Student: The target is a YdhG-like domain-containing protein, with this sequence: MMKEGRSGVPKDIDEYLATVPVEARVALEKLRRTIRSAAPVAVEGISYRMPSFKYLGPLVAFAAFKGHCSFFPMSAAVVESHREELERYSTSKGTIRFPPDKPLPVALVRRIVMERIRENEAKAAARLRRRPVSTVHGSKSGH

The starting design is a 65-residue minibinder: MSIFEKTYRALLKAGYSREEIMEEFEEFIEKLMDPARISGPDDSPPVEDLFMDFIFFVEELEDEQ

Backbone model:
């Protein structure tokens, strides 16, 4: 079958969500609201054709696929740390899959987003510690 | 080692810049994630896994700075 009516890359999350089936749209709008509430400073947009959030780098993303929605915490450690709560969902590294009629619990999503924020902040802080140290008074002689 | 890390190393050795390689990888991911290319429920988990391999590769590159 030839592809017809294929849209270009959506400009924003509203445009993306207008293209998905209603059940997925409802579930992903709920997920979007939860992410925004947990990460009000994160910038939402589109990356790689999907809804994404950025805060000191990539934070989380989500998408609709046939038969399920995916939430991407983008951290294998974060997904593993929640494995008991995620037992009834399909997961892989950095990915949590859920059917539209069985959305992820709000509290779980909030905890995941908060952990991702902390991971990105720790990475940013580590990069700052690698900068050369400037002295205010006198030079270090170790040069 | 992910397919992105192996390919990246090979392309660097062949003389491509990081920027050229990353642009090619991002174009590949853009095409991979096109919903018109994902036709059934069994098709997306491998695509999702490959996408996450790319994301982890990018983070590893940024950590090496």
């Amino acid at each position: 079958m030839m592809k017809e009516g294929r849209s270009g890359v959506p400009k924003d999350i509203d445009e993306y969500l207008a293209t998905v089936p209603v059940e997925a749209r409802v579930a992903l709008e709920k997920l979007r609201r939860t992410i925004r509430s947990a990460a009000p400073v994160a910038v939402e947009g589109i990356s790689y054709r999907m809804p994404s959030f950025k805060y000191l780098g990539p934070l989380v993303a989500f998408a609709a696929f046939k038969g399920h929605c995916s939430f991407f915490p983008m951290s294998a450690a974060v997904v593993e740390s929640h494995r008991e709560e995620l037992e009834r969902y399909s997961t892989s590294k950095g990915t949590i899959r859920f059917p539209p009629d069985k959305p992820l619990p709000v509290a779980l999503v909030r905890r995941i987003v908060m952990e991702r924020i902390r991971e990105n902040e720790a990475k940013a802080a580590a990069r700052l510690r690698r900068r050369p140290v400037s002295t205010v008074h006198g030079s270090k002689s170790g040069h | 080692m992910s397919i992105f890390e192996k390919t990246y190393r090979a392309l660097l050795k062949a003389g491509y810049s990081r920027e050229e390689i990353m642009e090619e990888f991002e174009e590949f991911i853009e095409k991979l994630m096109d919903p018109a290319r994902i036709s059934g429920p069994d098709d997306s988990p491998p695509v999702e896994d490959l996408f996450m391999d790319f994301i982890f590769f990018v983070e590893e590159l940024e950590d090496e700075q």

What site does it cover?

Tutor: It lies across the target's strands and neighbouring loops, where Tyr48, Met50, Phe65, Phe72 and Met74 offer a largely nonpolar surface and Arg49, Lys93 and Arg97 supply positive charge. A target helix adds Lys123 and Arg127. All structures and outcomes here are computed predictions, untested by experiment.

Student: Binder Pro45 only grazes target Arg97. Were the binder to carry P45E, how would it fare?

Tutor: Likely better than the start. Glu45 rests against target Arg97 and forms a salt bridge, so charge pairing probably explains the gain. P45E is carried forward.

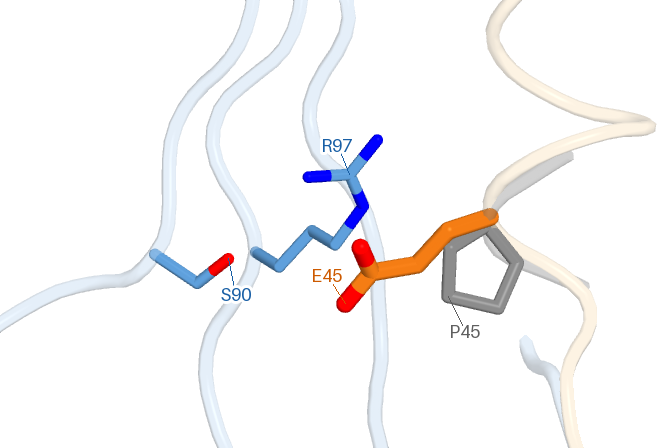
P45E beside target Ser90 and Arg97, with the old side chain gray, the new one orange and target residues blue. Throughout, dashed lines are the polar contacts of just the one model drawn; a bond that most other predictions lack is treated as absent in the text.

Student: Binder Phe54 leans on target Tyr48. Does the F54L variant hold on as well?

Tutor: Yes, about as well in the prediction. Leucine meets the same tyrosine, suggesting that this contact needs no aromatic ring from the binder. The best design so far keeps Phe54.

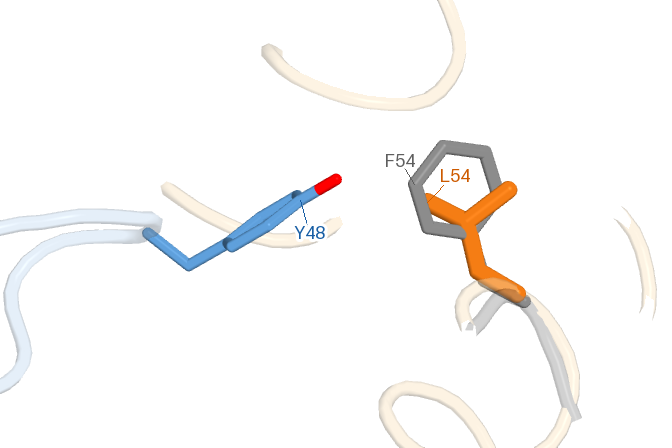
F54L beside target Tyr48.

Student: Binder Asp34 and Glu45 pair with target Arg49 and Arg97, while Ser44 meets target Phe65 and Gln65 brushes target Arg130. What would you anticipate from D34N/S44F/E45R/Q65T?

Tutor: A large decline in predicted binding. Asn34, Phe44 and Arg45 keep their neighbours, but the salt bridges go, and Thr65 has no lasting contact. Placing arginine against target Arg97 may be costly, though the replacements cannot be judged separately.

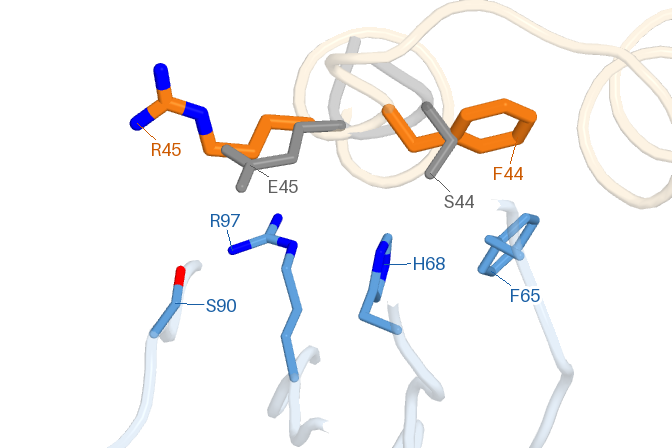
E45R and S44F with target Phe65, His68 and Arg97.

Student: Binder Glu30 touches target Tyr48 and Arg49, and Met52 touches target Phe72, Met74 and Gly94. Binder Glu48 and Asp49 pair with target Arg97, the former hydrogen bonding to target His68 and Ser70, the latter to Ser92. Which way does binding move with E30F/E48S/D49E/M52V?

Tutor: Sharply downward in the model, and the binder shifts position. Ser48 and Glu49 lack those polar bonds, Val52 reaches only target Gly94, and Phe30 meets target Val9 and Arg49. Dismantling the network around Arg97 is a plausible cause.

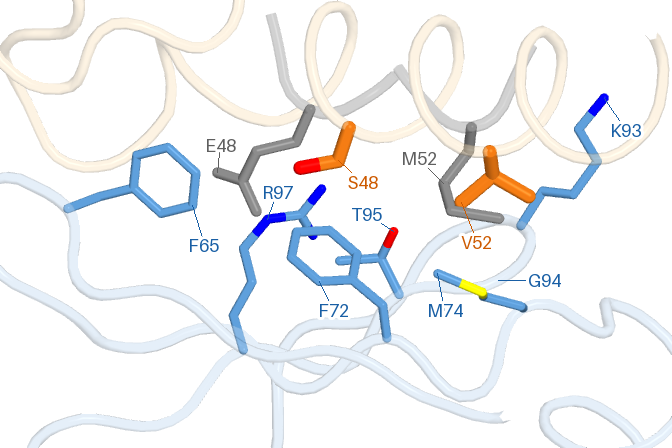
E48S and M52V with target Phe72, Met74, Gly94 and Arg97.

Student: Binder Pro35 sits against target Tyr16, and Glu30, Glu45 and Met52 have the partners just described. Is the interaction likely to be reinforced by E30Y/P35V/E45Q/M52R?

Tutor: No, likely greatly undermined. Tyr30 keeps its neighbours, but Val35 loses contact, Gln45 trades its salt bridge for a hydrogen bond, and Arg52 leaves target Phe72 and Met74 for Lys93. Lost charge pairing and nonpolar contact may both contribute.

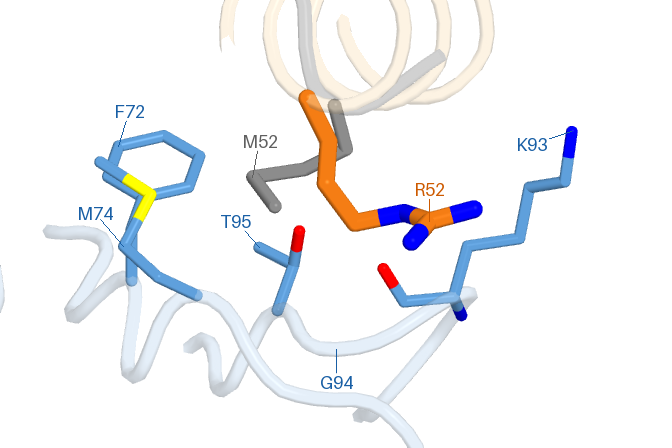
M52R with target Phe72, Met74, Lys93 and Gly94.

Student: Besides its polar bonds, binder Glu48 lies against target Phe65 and Phe72. Would you expect E48D to help engagement?

Tutor: No, it should hinder it. Asp48 still bonds to target Ser70 and Arg97 but loses His68, and binder Glu45 loses its salt bridge. Since the charge is unchanged, glutamate's extra reach seems to matter.

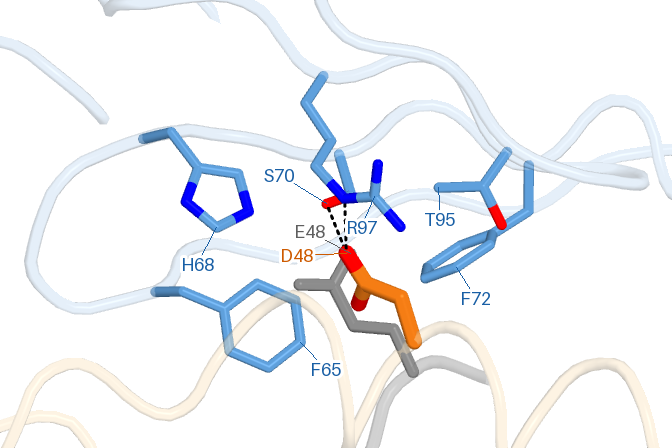
E48D with target His68, Ser70 and Arg97.

Student: Binder Glu26 touches target Tyr48, Asp34 pairs with target Arg49, Pro41 skims target Lys66, and Glu64 has no regular partner. How would a binder carrying E26D/D34E/P41Y/E64Q fare?

Tutor: Likely better than the best design so far. Asp26 hydrogen bonds to target Tyr48. Glu34 nearly lets go of target Arg49, which pairs with binder Glu30 instead, and binder Pro35 gains target Pro10. Tyr41 and Gln64 remain marginal. No single replacement can be credited, and all four are carried forward.

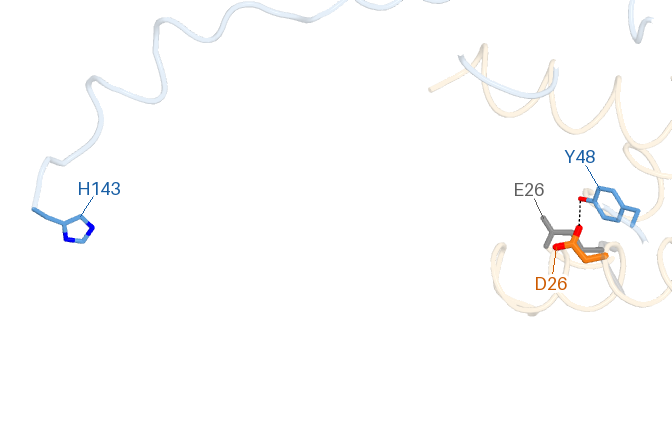
E26D with target Tyr48 and His143.

Student: So binder Glu30 pairs with target Arg49 and Pro35 meets target Pro10 and Tyr16, while Glu48 retains its network and Gln65 grazes target Arg130. Does E30A/P35E/E48H/Q65K hold on as well?

Tutor: No, it is predicted to hold far less well. His48 keeps target Ser70 and the aromatic neighbours, but lacks the His68 bond and Arg97 salt bridge. Ala30 cannot pair with a charge, and Glu35 and Lys65 find no stable partners. These losses may add up.

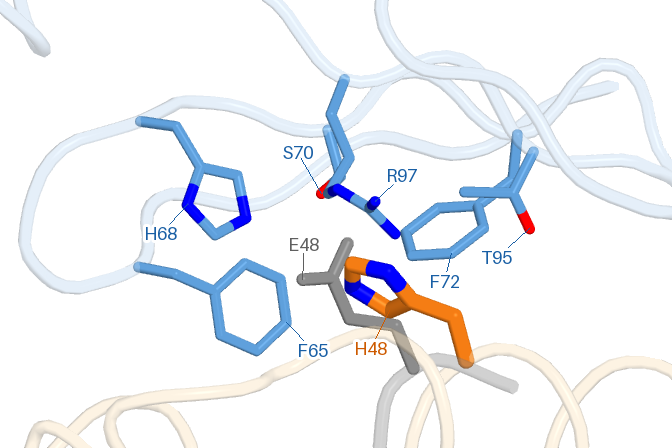
E48H with target Phe65, His68, Ser70 and Arg97.

Student: Binder Ser44 touches target Phe65, Glu45 and Glu48 share target Arg97, and Met52 covers target Phe72 and Met74. What outcome would you anticipate for S44A/E45D/E48S/M52I?

Tutor: A steep predicted decline. Asp45 preserves its salt bridge and Ile52 its nonpolar contacts, whereas Ala44 loses contact and Ser48 retains only target Phe72. That makes position 48 a suspect, without isolating it.

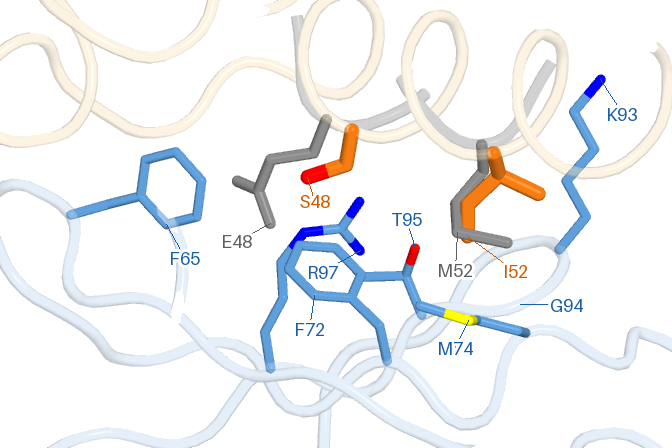
E48S and M52I with target Phe65, Phe72, Met74 and Arg97.

Student: Binder Phe56 rests on target Met74, Ser75 and Lys93. Binder Glu30 and Glu45 pair with target arginines, and Pro35 meets target Pro10 and Tyr16. In which direction does E30K/P35A/E45K/F56I take binding?

Tutor: Far downward, by prediction. Ala35 and Ile56 disengage, Lys30 keeps only target Tyr48, and Lys45 hardly reaches target Ser92 and Arg97. Charge reversal beside arginines and reduced packing are both reasonable explanations.

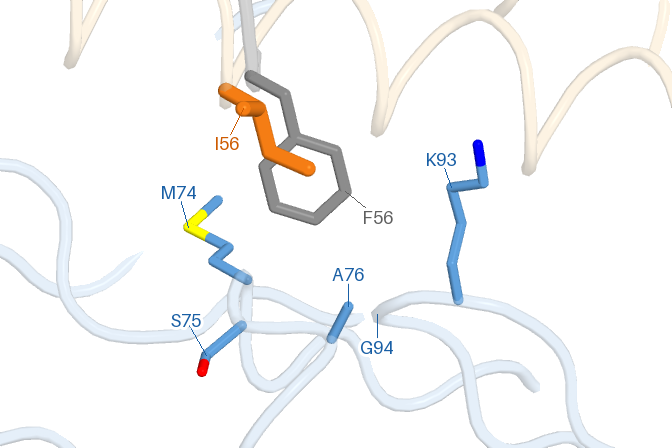
F56I with target Met74, Ser75 and Lys93.

Student: Binder Glu48 bonds to target His68, Ser70 and Arg97. Is E48S alone likely to reinforce the interaction?

Tutor: No, it likely undermines it severely. Ser48 touches only target Thr95, and binder Glu45 also loses its salt bridge. Serine lacks both reach and charge, which may explain why it costs more than aspartate. This replacement could account for much of the loss in the combinations containing it.

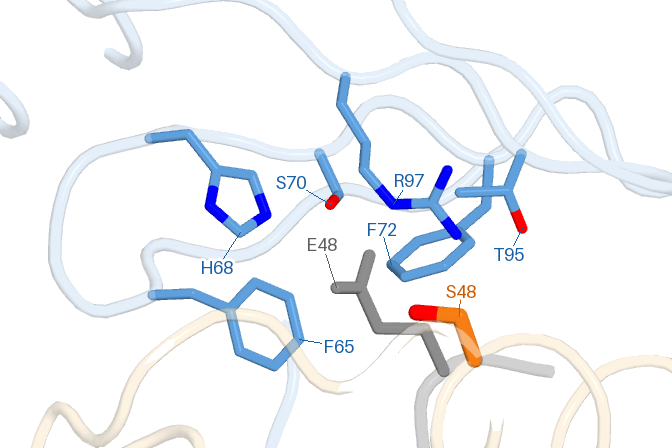
E48S with target His68, Ser70, Thr95 and Arg97.

Student: Binder Glu45 forms a salt bridge with target Arg97. Should E45N help the binder engage?

Tutor: No, it should hinder engagement. Asn45 still touches that arginine and hydrogen bonds to it, but a neutral amide apparently cannot stand in for an acid. Binder Pro35 also loses its contacts.

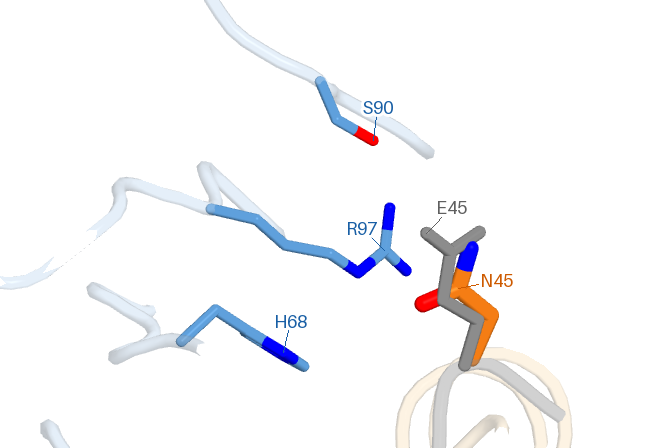
E45N with target His68, Ser90 and Arg97.

Student: Binder Met33 lies on target Met50 and Phe65, while binder Asp42, Asp49 and Glu59 pair with target Lys66, Arg97 and Lys123, respectively. How would M33Q/D42L/D49S/E59D fare?

Tutor: Likely far worse than the best design so far. Gln33 bonds to the backbone of target Tyr48 but leaves Phe65, and Leu42 and Ser49 lose their partners. Asp59 pairs with target Lys123 and Arg127, which seemingly cannot offset the other changes.

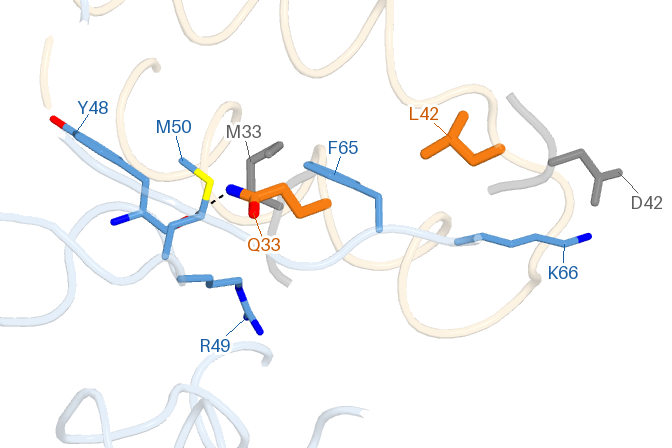
M33Q and D42L with target Tyr48, Met50, Phe65 and Lys66.

Student: Binder Ser44 sits against target Phe65. Does the S44Y variant hold on as well as before?

Tutor: No, much less well in the model. Tyr44 contacts target His68 instead, and binder Glu45 loses its salt bridge to target Arg97. The bulky ring probably disturbs this polar cluster, consistent with the earlier variant containing S44F.

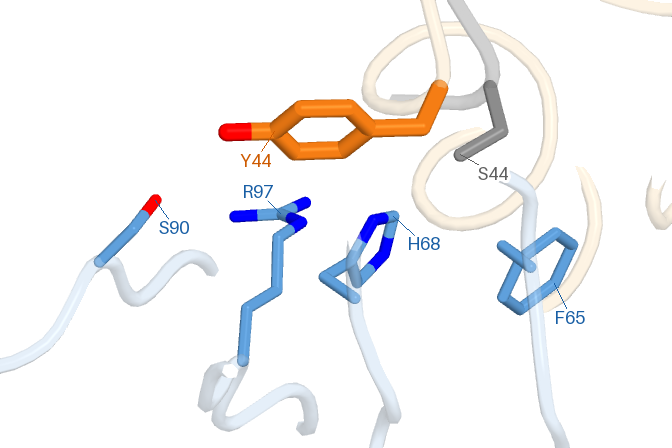
S44Y with target Phe65, His68 and Arg97.

Student: Binder Asp26, Ile29 and Glu30 surround target Tyr48, and Glu62 pairs with target Arg127. What would you anticipate with D26M/I29W/E30V/E62Y?

Tutor: A large drop in computed binding. Met26 and Trp29 still touch the tyrosine, with Trp29 bonding to its backbone. However, Val30 cannot form the salt bridge to target Arg49, and Tyr62 disengages. Lost acids or added bulk could be responsible.

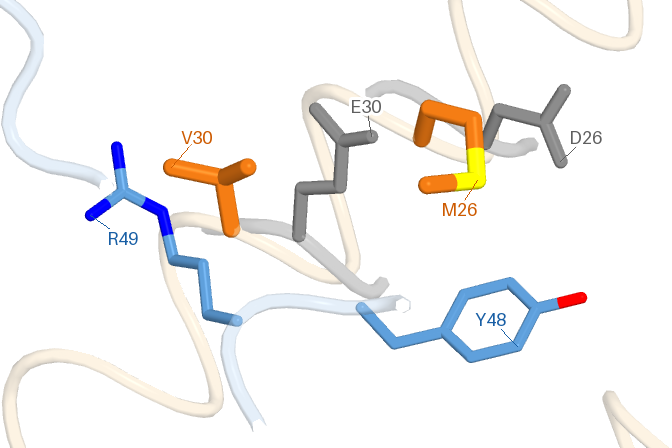
E30V and D26M with target Tyr48 and Arg49.

Student: Binder Asp26 hydrogen bonds to target Tyr48. Which way does binding go with D26G?

Tutor: Neither way appreciably, in the prediction. Gly26 scarcely reaches the tyrosine, so that hydrogen bond seems dispensable and is a doubtful explanation for the earlier gain. The best design so far keeps Asp26.

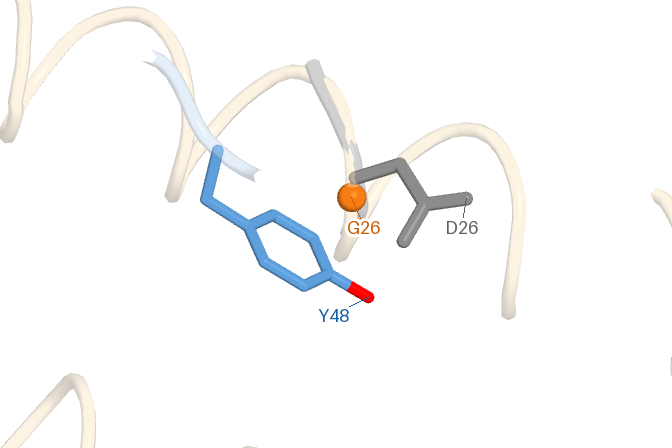
D26G beside target Tyr48.

Student: Binder Asp49 bonds to target Ser92 and pairs with target Arg97. Is D49A likely to reinforce the interaction?

Tutor: No, it likely weakens it. Ala49 makes no persistent contact. A methyl group can supply neither the hydrogen bond nor the salt bridge, which probably explains the loss.

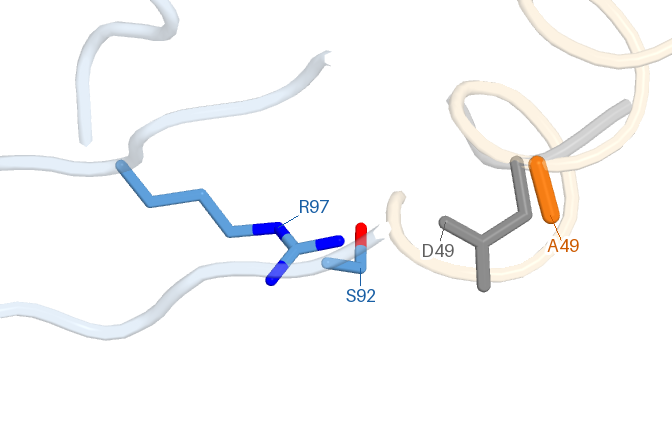
D49A with target Ser92 and Arg97.

Student: Binder Phe56 lies over target Met74, Ser75 and Lys93. Would you expect F56D to help?

Tutor: No, it should hinder engagement greatly. Asp56 and binder Asp53 both gain salt bridges to target Lys93, but the ring's packing disappears. Here, charge pairing appears to be a poor substitute for a broad nonpolar surface.

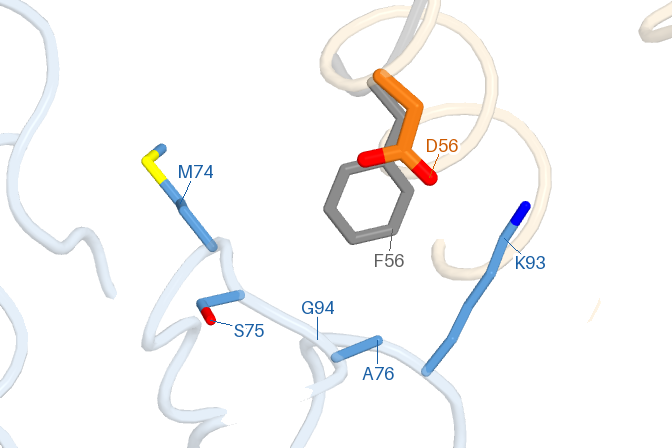
F56D with target Met74, Ser75 and Lys93.

Student: Which design is best overall?

Tutor: The one carrying E26D/D34E/P41Y/P45E/E64Q. It is predicted to bind better than the start, and its interface is modelled with confidence: MSIFEKTYRALLKAGYSREEIMEEFDEFIEKLMEPARISGYDDSEPVEDLFMDFIFFVEELEDQQ

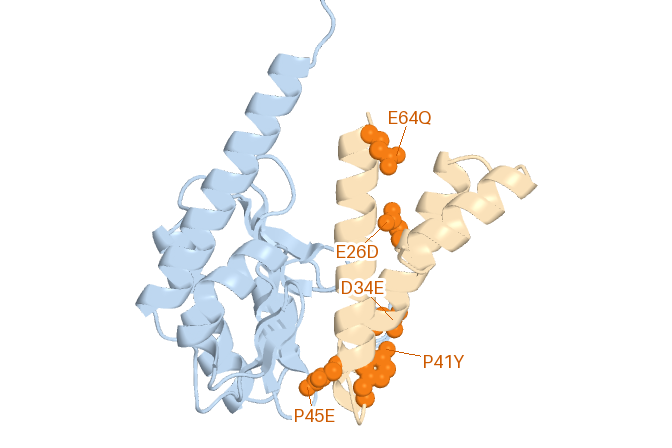
The final complex, with the target pale blue, the binder pale orange and side chains that differ from the start as orange spheres.

Student: What does this target want from a binder?

Tutor: The predictions favor acids at binder positions 45, 48 and 49, gathered around target Arg97. Position 48 does best with glutamate, which also reaches target His68 and Ser70. Nearby, small Ser44 is preferred to tyrosine. They also favor binder Phe56 against target Met74.

Binder Met33, Phe51 and Met52 cover more of the nonpolar surface, and acids at 30, 42, 59, 62 and 63 meet surrounding positive charges, although no variant isolates their contributions. Binder position 54 tolerates leucine, and position 26 glycine.

The predictions argue against shortening Glu48, neutralizing the acidic cluster, putting a bulky ring at position 44, or trading the packing of Phe56 for a salt bridge.